Biochemist: A tryptophan stands out at this site, on an exposed strand of the phage ABA sandwich domain-containing protein from the Rhizobium/Agrobacterium group.

The target sequence is: MAISDLILQLQHAKEPSKELDISIGIVMGYKRHVKTVEKEDGSQKERKVVWLYPNNGNESSLPAFTAKLDDAYFLAQSLVPGCVGGVSWDSRGGTARIDDGPYFTATTPALALCIAALSVKHFQQDAESK

The starting minibinder is: MVKVSLKGNRLFVLLVNEKTGKIMYLNAFAKDIKDIEKVLELQKDRLEAEGFGEVFEELKKAVQEEIKKASQ

Co-folded model of the target and the binder:
Amino acid sequence: MAISDLILQLQHAKEPSKELDISIGIVMGYKRHVKTVEKEDGSQKERKVVWLYPNNGNESSLPAFTAKLDDAYFLAQSLVPGCVGGVSWDSRGGTARIDDGPYFTATTPALALCIAALSVKHFQQDAESK
Amino acid sequence: MVKVSLKGNRLFVLLVNEKTGKIMYLNAFAKDIKDIEKVLELQKDRLEAEGFGEVFEELKKAVQEEIKKASQ
């Protein structure tokens, strides 16, 4: 999925979504891995999806970028290292801005921050393609 | 009402317009805590549009105090 398509989906999202979290994780370089693990009590083996952290390959759960503001913050710092930014919200939704860029509005503050961070990444990719 | 909390490089803000009961939250972040104050300026237009323009200077002062505390 292209970043521009992901941004459009996030802008139209009415609620947080695990599918959108997966798409964001792929943009960040998370790798999906399936492993067989034994339950703690040894009752049976099961197949488990784990994610490999992009910098070191360590196992991680996929962050809930669209649902948790702390995870959206992690996305922003990962995509735009050293950025300054903020998000404001009330009962109607959230608005986010990174550096002196544009405001982005979404149904939740986490969604808004995700859009802002991905928009900076998308702009950087477009500039590099020229 | 303005309440602020600074934890590491992240600022947490609660704004309450006591005349209307309207509540707004703000979270700001920066690489350097001194730059968090600049985030307030980037959000000023939003705060004014939502009826929090009158408390903006109080917010700035409160944030400056938190940054000062963190620098000690």

How do they meet?

Structural biologist: Every structure and binding effect here is computed, and none is measured. That tryptophan is target Trp89. The binder's third strand pairs with the backbone of Gly85, Val87 and Trp89, with its first helix alongside. Residues we mention up to 50 are the binder's; those from 69 onward are the target's.

Biochemist: What does p.Lys31His do?

Structural biologist: Predicted binding is about unchanged, so the starting design remains the incumbent, our best so far. Either loop residue rests against target Gly82.

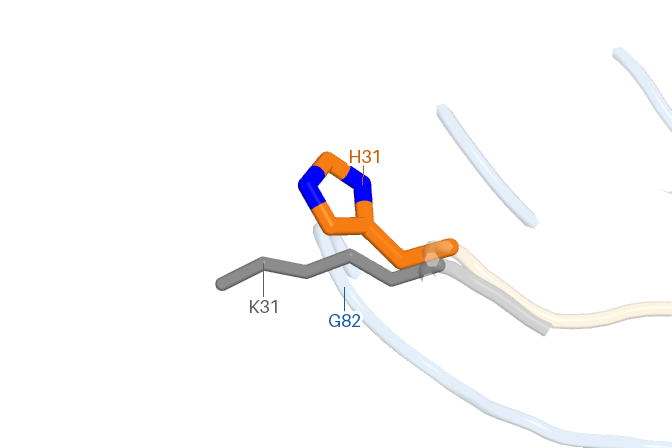
Replacement p.Lys31His beside Gly82, with the old side chain gray, the new one orange and the target blue. These views use one predicted model apiece and draw its polar contacts as dashes; the text counts only contacts that most of the models share.

Biochemist: And p.Tyr25Phe?

Structural biologist: It comes out about level in the prediction and is not kept. Both residues pack against target Trp89 and hydrogen-bond to its backbone, so the hydroxyl seems dispensable.

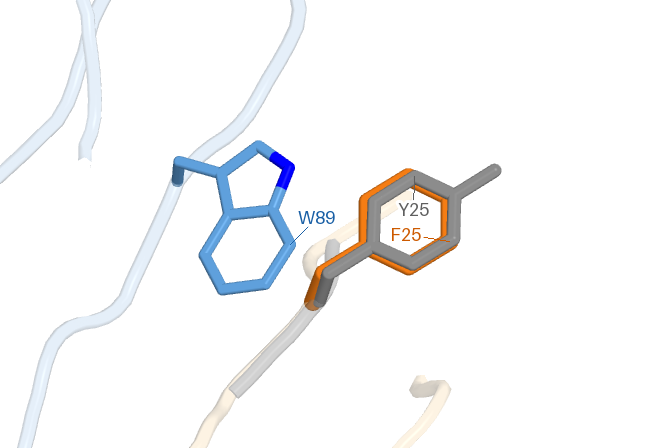
Replacement p.Tyr25Phe beside target Trp89.

Biochemist: How does p.Ala30Met/p.Val39Tyr fare?

Structural biologist: It is predicted to bind far worse. Ala30 and Val39 both touch target Val84, and Val39 also meets Gly85. The mutant cannot be placed reliably; perhaps the larger side chains lack room.

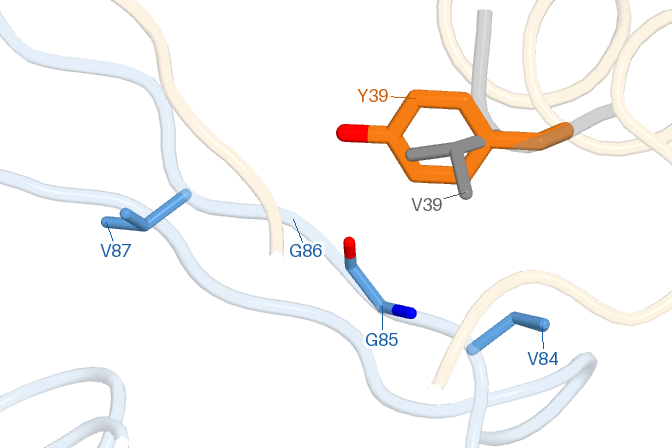
Replacement p.Val39Tyr, overlaid on the earlier pose, near target Val84 to Val87.

Biochemist: What about p.Met24Ile/p.Leu26Lys?

Structural biologist: That is a large predicted loss. Both original strand residues lie against target Ser88, and the mutant's binding mode is uncertain. Burying a lysine could be costly, though the replacements are not separated.

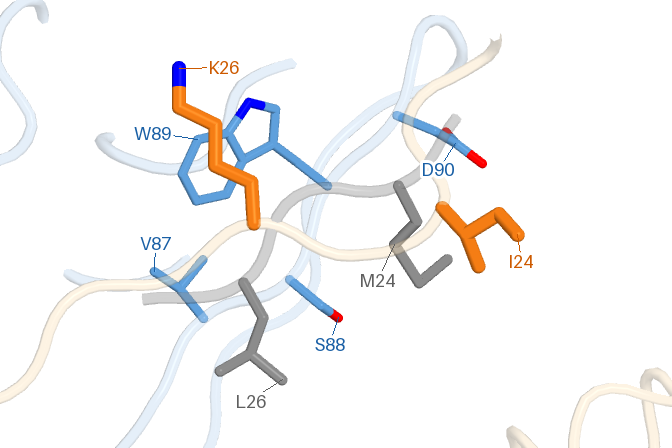
Replacements p.Met24Ile/p.Leu26Lys, overlaid on the earlier pose, near target Val87 to Asp90.

Biochemist: And p.Phe29Leu/p.Asp35Asn?

Structural biologist: Predicted affinity is far lower, with no dependable pose. Phe29 nestles among target Tyr73, Cys83, Val84, Gly85 and Leu113, whereas Asp35 meets only Val84. I suspect the missing ring matters more.

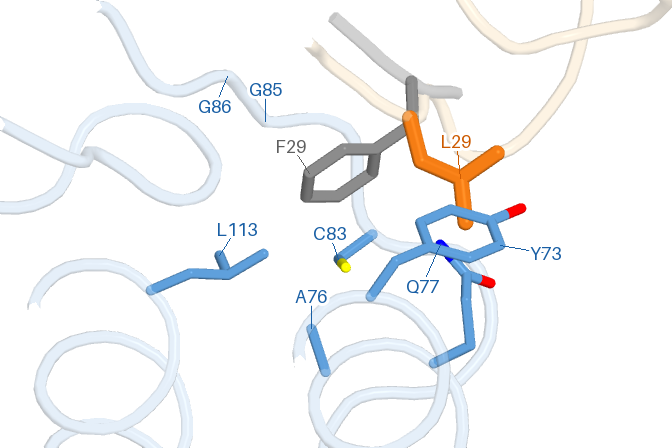
Replacement p.Phe29Leu, overlaid on the earlier pose, near target Tyr73, Cys83, Gly85 and Leu113.

Biochemist: What happens with p.Leu26Phe/p.Gln43Phe?

Structural biologist: It comes out ahead in the prediction and becomes the incumbent. Position 26 extends its reach from target Ser88 to Gly86 and Val87. On the helix, Gln43's hydrogen bonds to Gly86 and Ser88 give way to a ring covering Gly86, Val87, Ser88, Ala96, Arg97 and Tyr103. Glycine plausibly leaves a hollow that suits a ring, but the gain belongs to the pair.

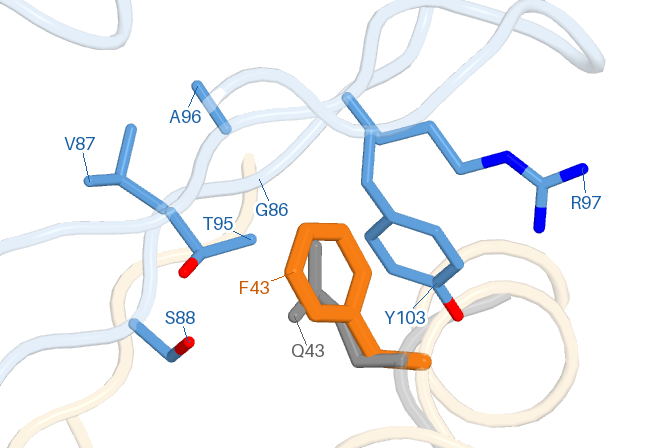
Replacement p.Gln43Phe among target Gly86, Ser88, Arg97 and Tyr103.

Biochemist: From there, what does p.Tyr25Ser/p.Phe43Val do?

Structural biologist: It is far inferior by the score, and its placement is unreliable. It removes the rings against target Trp89 and over Gly86, and the smaller side chains probably cannot cover those surfaces.

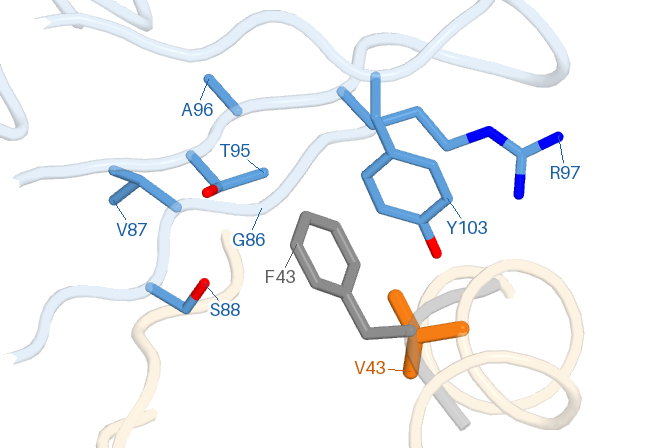
Replacement p.Phe43Val near target Gly86, Ser88, Arg97 and Tyr103.

Biochemist: And p.Tyr25Phe/p.Val39Leu?

Structural biologist: It falls far behind in the prediction. Both positions keep their contacts, but Phe29 trades target Val84 for Ala76, and Phe43 loses Ser88. Since p.Tyr25Phe alone is neutral in the starting design, Leu39 is the likelier cause, although these modest shifts hardly explain so large a drop.

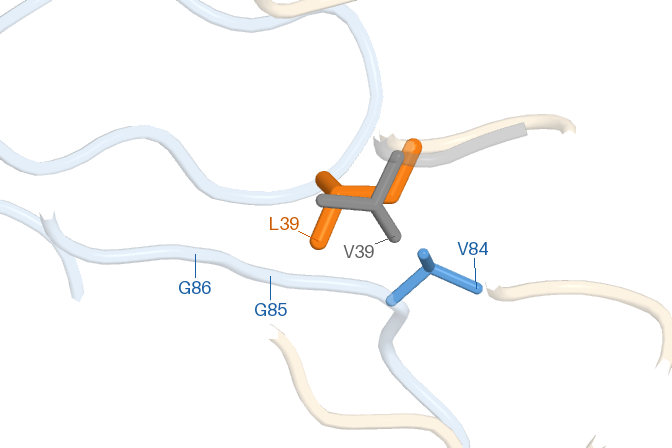
Replacement p.Val39Leu beside target Val84, Gly85 and Gly86.

Biochemist: How about p.Ala30Met/p.Phe43Asn?

Structural biologist: The predicted loss is large, and no trustworthy complex emerges. A small polar amide replaces the broadly packed ring, while methionine may crowd target Val84. Either could contribute.

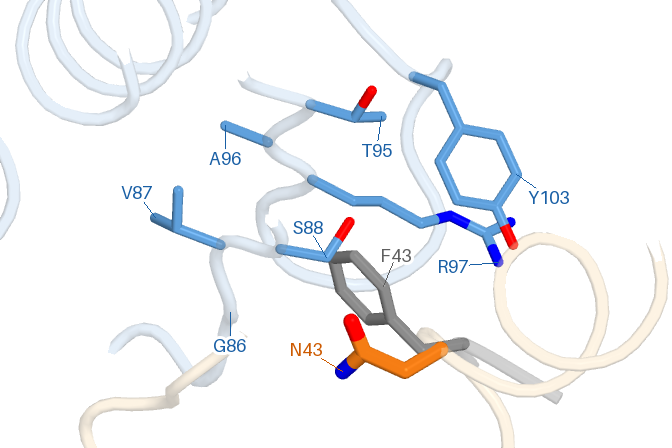
Replacement p.Phe43Asn, overlaid on the earlier pose, near target Gly86, Arg97 and Tyr103.

Biochemist: What does p.Asp35Met change?

Structural biologist: Predicted affinity holds about steady, so the incumbent stays. Methionine leans on target Val84, which aspartate only grazes, while Phe43 loses Ser88. An added contact need not bring a benefit.

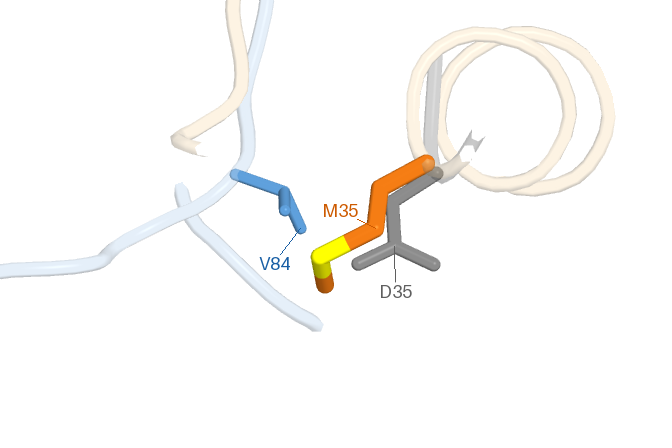
Replacement p.Asp35Met beside target Val84.

Biochemist: And p.Asn27Ser/p.Ala28Leu?

Structural biologist: This mutant is predicted to bind much worse. Ser27 retains the backbone hydrogen bond to target Val87 but lacks asparagine's packing against Trp89. Leu28, like alanine, only skims Gly85 and Gly86. Met24 and Phe26 also lose contacts, suggesting that the strand sits less snugly.

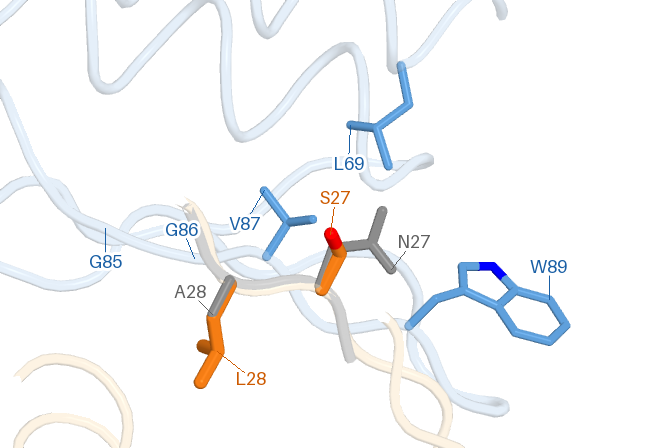
Replacements p.Asn27Ser/p.Ala28Leu near target Leu69, Gly85, Gly86, Val87 and Trp89.

Biochemist: What about p.Arg10Asn/p.Phe26Leu?

Structural biologist: It comes out behind in the prediction. Position 10, on the second strand, still touches target Tyr73 but loses its salt bridge to Asp70. Leu26 keeps only Ser88 of the ring's partners. Either change could be responsible.

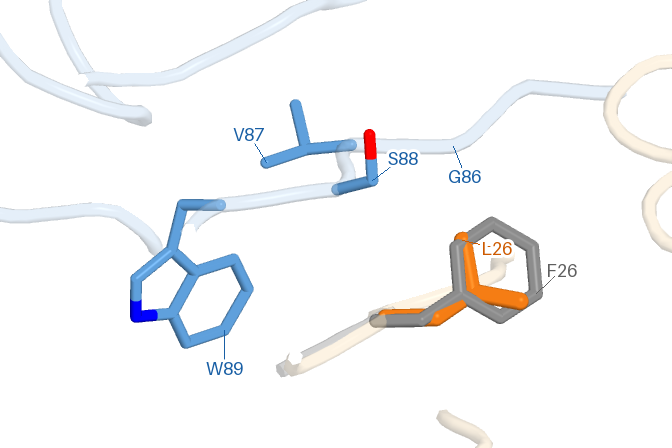
Replacement p.Phe26Leu beside target Gly86 to Trp89.

Biochemist: And p.Asp45Trp/p.Arg46Thr?

Structural biologist: Predicted affinity is lower. Asp45 brushes target Tyr103, and tryptophan finds no lasting partner. Arg46 hydrogen-bonds to Thr95 and lies against both Thr95 and Tyr103, whereas threonine hardly reaches the target and is probably too short.

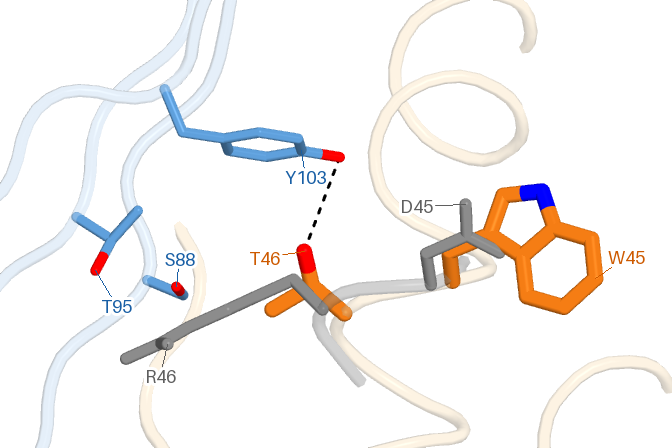
Replacements p.Asp45Trp/p.Arg46Thr near target Ser88, Thr95 and Tyr103.

Biochemist: How does p.Met24Leu/p.Phe43Ala do?

Structural biologist: By the score, it is far inferior. Leu24 only grazes the target around Ser88, where methionine packs. Ala43 makes no stable contact, and Phe26 loses Gly86 and Val87, so the ring at 43 may also support its neighbour.

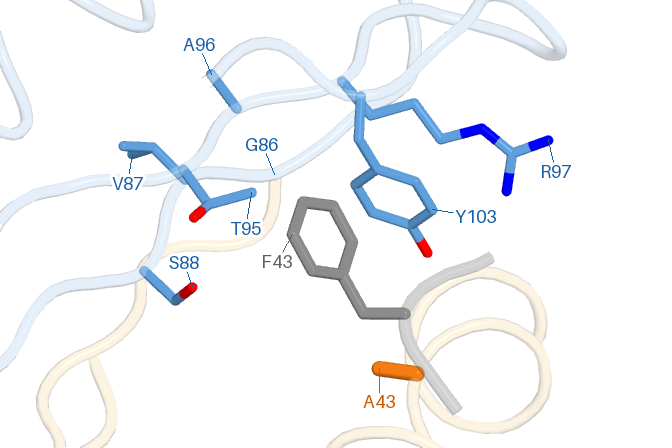
Replacement p.Phe43Ala near target Gly86, Ser88, Arg97 and Tyr103.

Biochemist: And p.Ala28Asn/p.Leu42Lys?

Structural biologist: It trails far behind in the prediction, without a credible pose. Ala28 sits close to target Gly85 and Gly86, where space may be tight. Leu42 packs against Arg97 and Asp99, so lysine might be repelled by the arginine, despite the nearby acid.

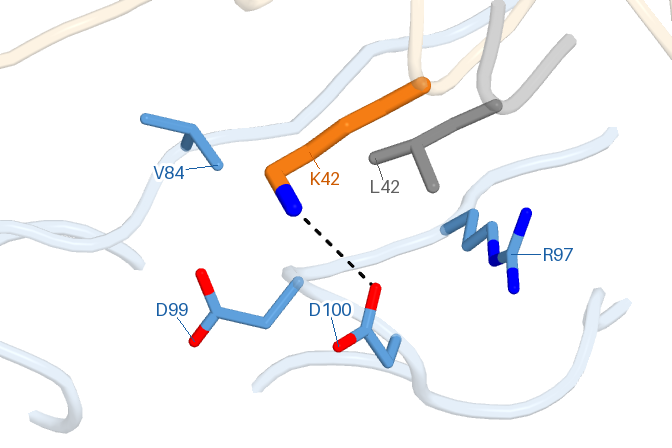
Replacement p.Leu42Lys, overlaid on the earlier pose, near target Val84, Arg97, Asp99 and Asp100.

Biochemist: What comes of p.Phe43Gln/p.Arg46Tyr?

Structural biologist: A large predicted loss. Tyr46 keeps the packing against target Thr95 and Tyr103 and hydrogen-bonds to Ser88 instead of Thr95. Gln43, however, scarcely meets the patch that phenylalanine covers, which again points toward the ring.

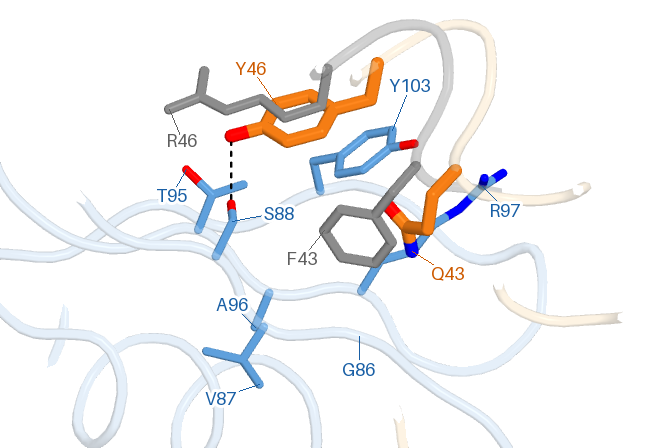
Replacements p.Phe43Gln/p.Arg46Tyr near target Gly86, Ser88, Thr95 and Tyr103.

Biochemist: What about p.Asn27Phe?

Structural biologist: It is predicted to bind better and becomes the incumbent. The backbone bond to target Val87 persists, and packing spreads from Trp89 to Leu69 and Tyr73. This single replacement earns the credit, probably because a ring suits those hydrophobic neighbours better than an amide does.

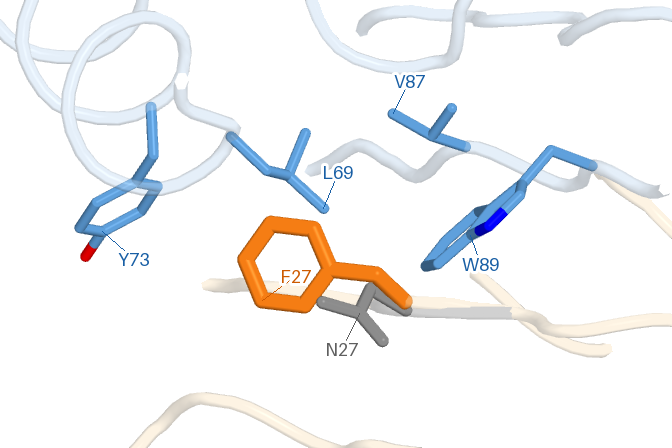
Replacement p.Asn27Phe among target Leu69, Tyr73, Val87 and Trp89.

Biochemist: And p.Phe26Leu/p.Arg46Leu?

Structural biologist: That is a predicted gain, and both replacements are kept. Leu46 gives up arginine's hydrogen bond but still packs against target Thr95 and Tyr103, so nonpolar contact may suffice there. Leu26 keeps Ser88 and loses Val87, which Phe27 now packs against, while Met24 shifts from Ser88 to Asp90. Neither replacement is isolated, but a ring at 26 appears optional here.

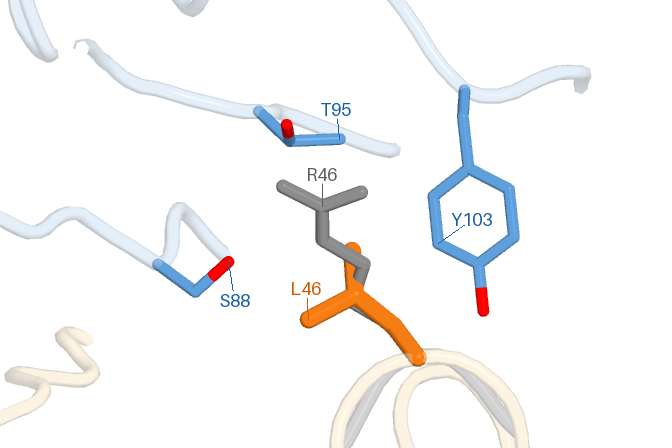
Replacement p.Arg46Leu near target Ser88, Thr95 and Tyr103.

Biochemist: Which design is best overall?

Structural biologist: The one carrying p.Asn27Phe/p.Gln43Phe/p.Arg46Leu, with position 26 back to leucine. It is predicted to bind far better than the start, with a confidently modelled interface.

Its sequence is: MVKVSLKGNRLFVLLVNEKTGKIMYLFAFAKDIKDIEKVLELFKDLLEAEGFGEVFEELKKAVQEEIKKASQ

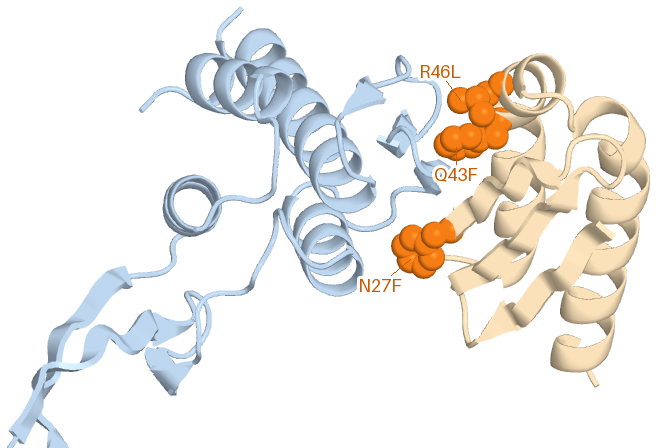
The final complex, with the target pale blue, the binder pale orange and side chains that differ from the start as orange spheres.

Biochemist: So what does this target want from a binder?

Structural biologist: The predictions favor a strand paired through the backbone at binder positions 25, 27 and 29, each bearing an aromatic ring: 25 against target Trp89, 27 among Leu69, Tyr73 and Trp89, and 29 toward Tyr73 and Leu113. From the helix, they favor phenylalanine at 43 over Gly86, flanked by leucines at 42 and 46. Arg10's salt bridge to Asp70 seems worth keeping, while 31 and 35 tolerate the single replacements tried.

They disfavor smaller or polar side chains at 43, loss of the ring at 29, extra bulk at 28, 30 or 39, and lysine at 26 or 42. Those warnings come from paired replacements, so each remains an inference.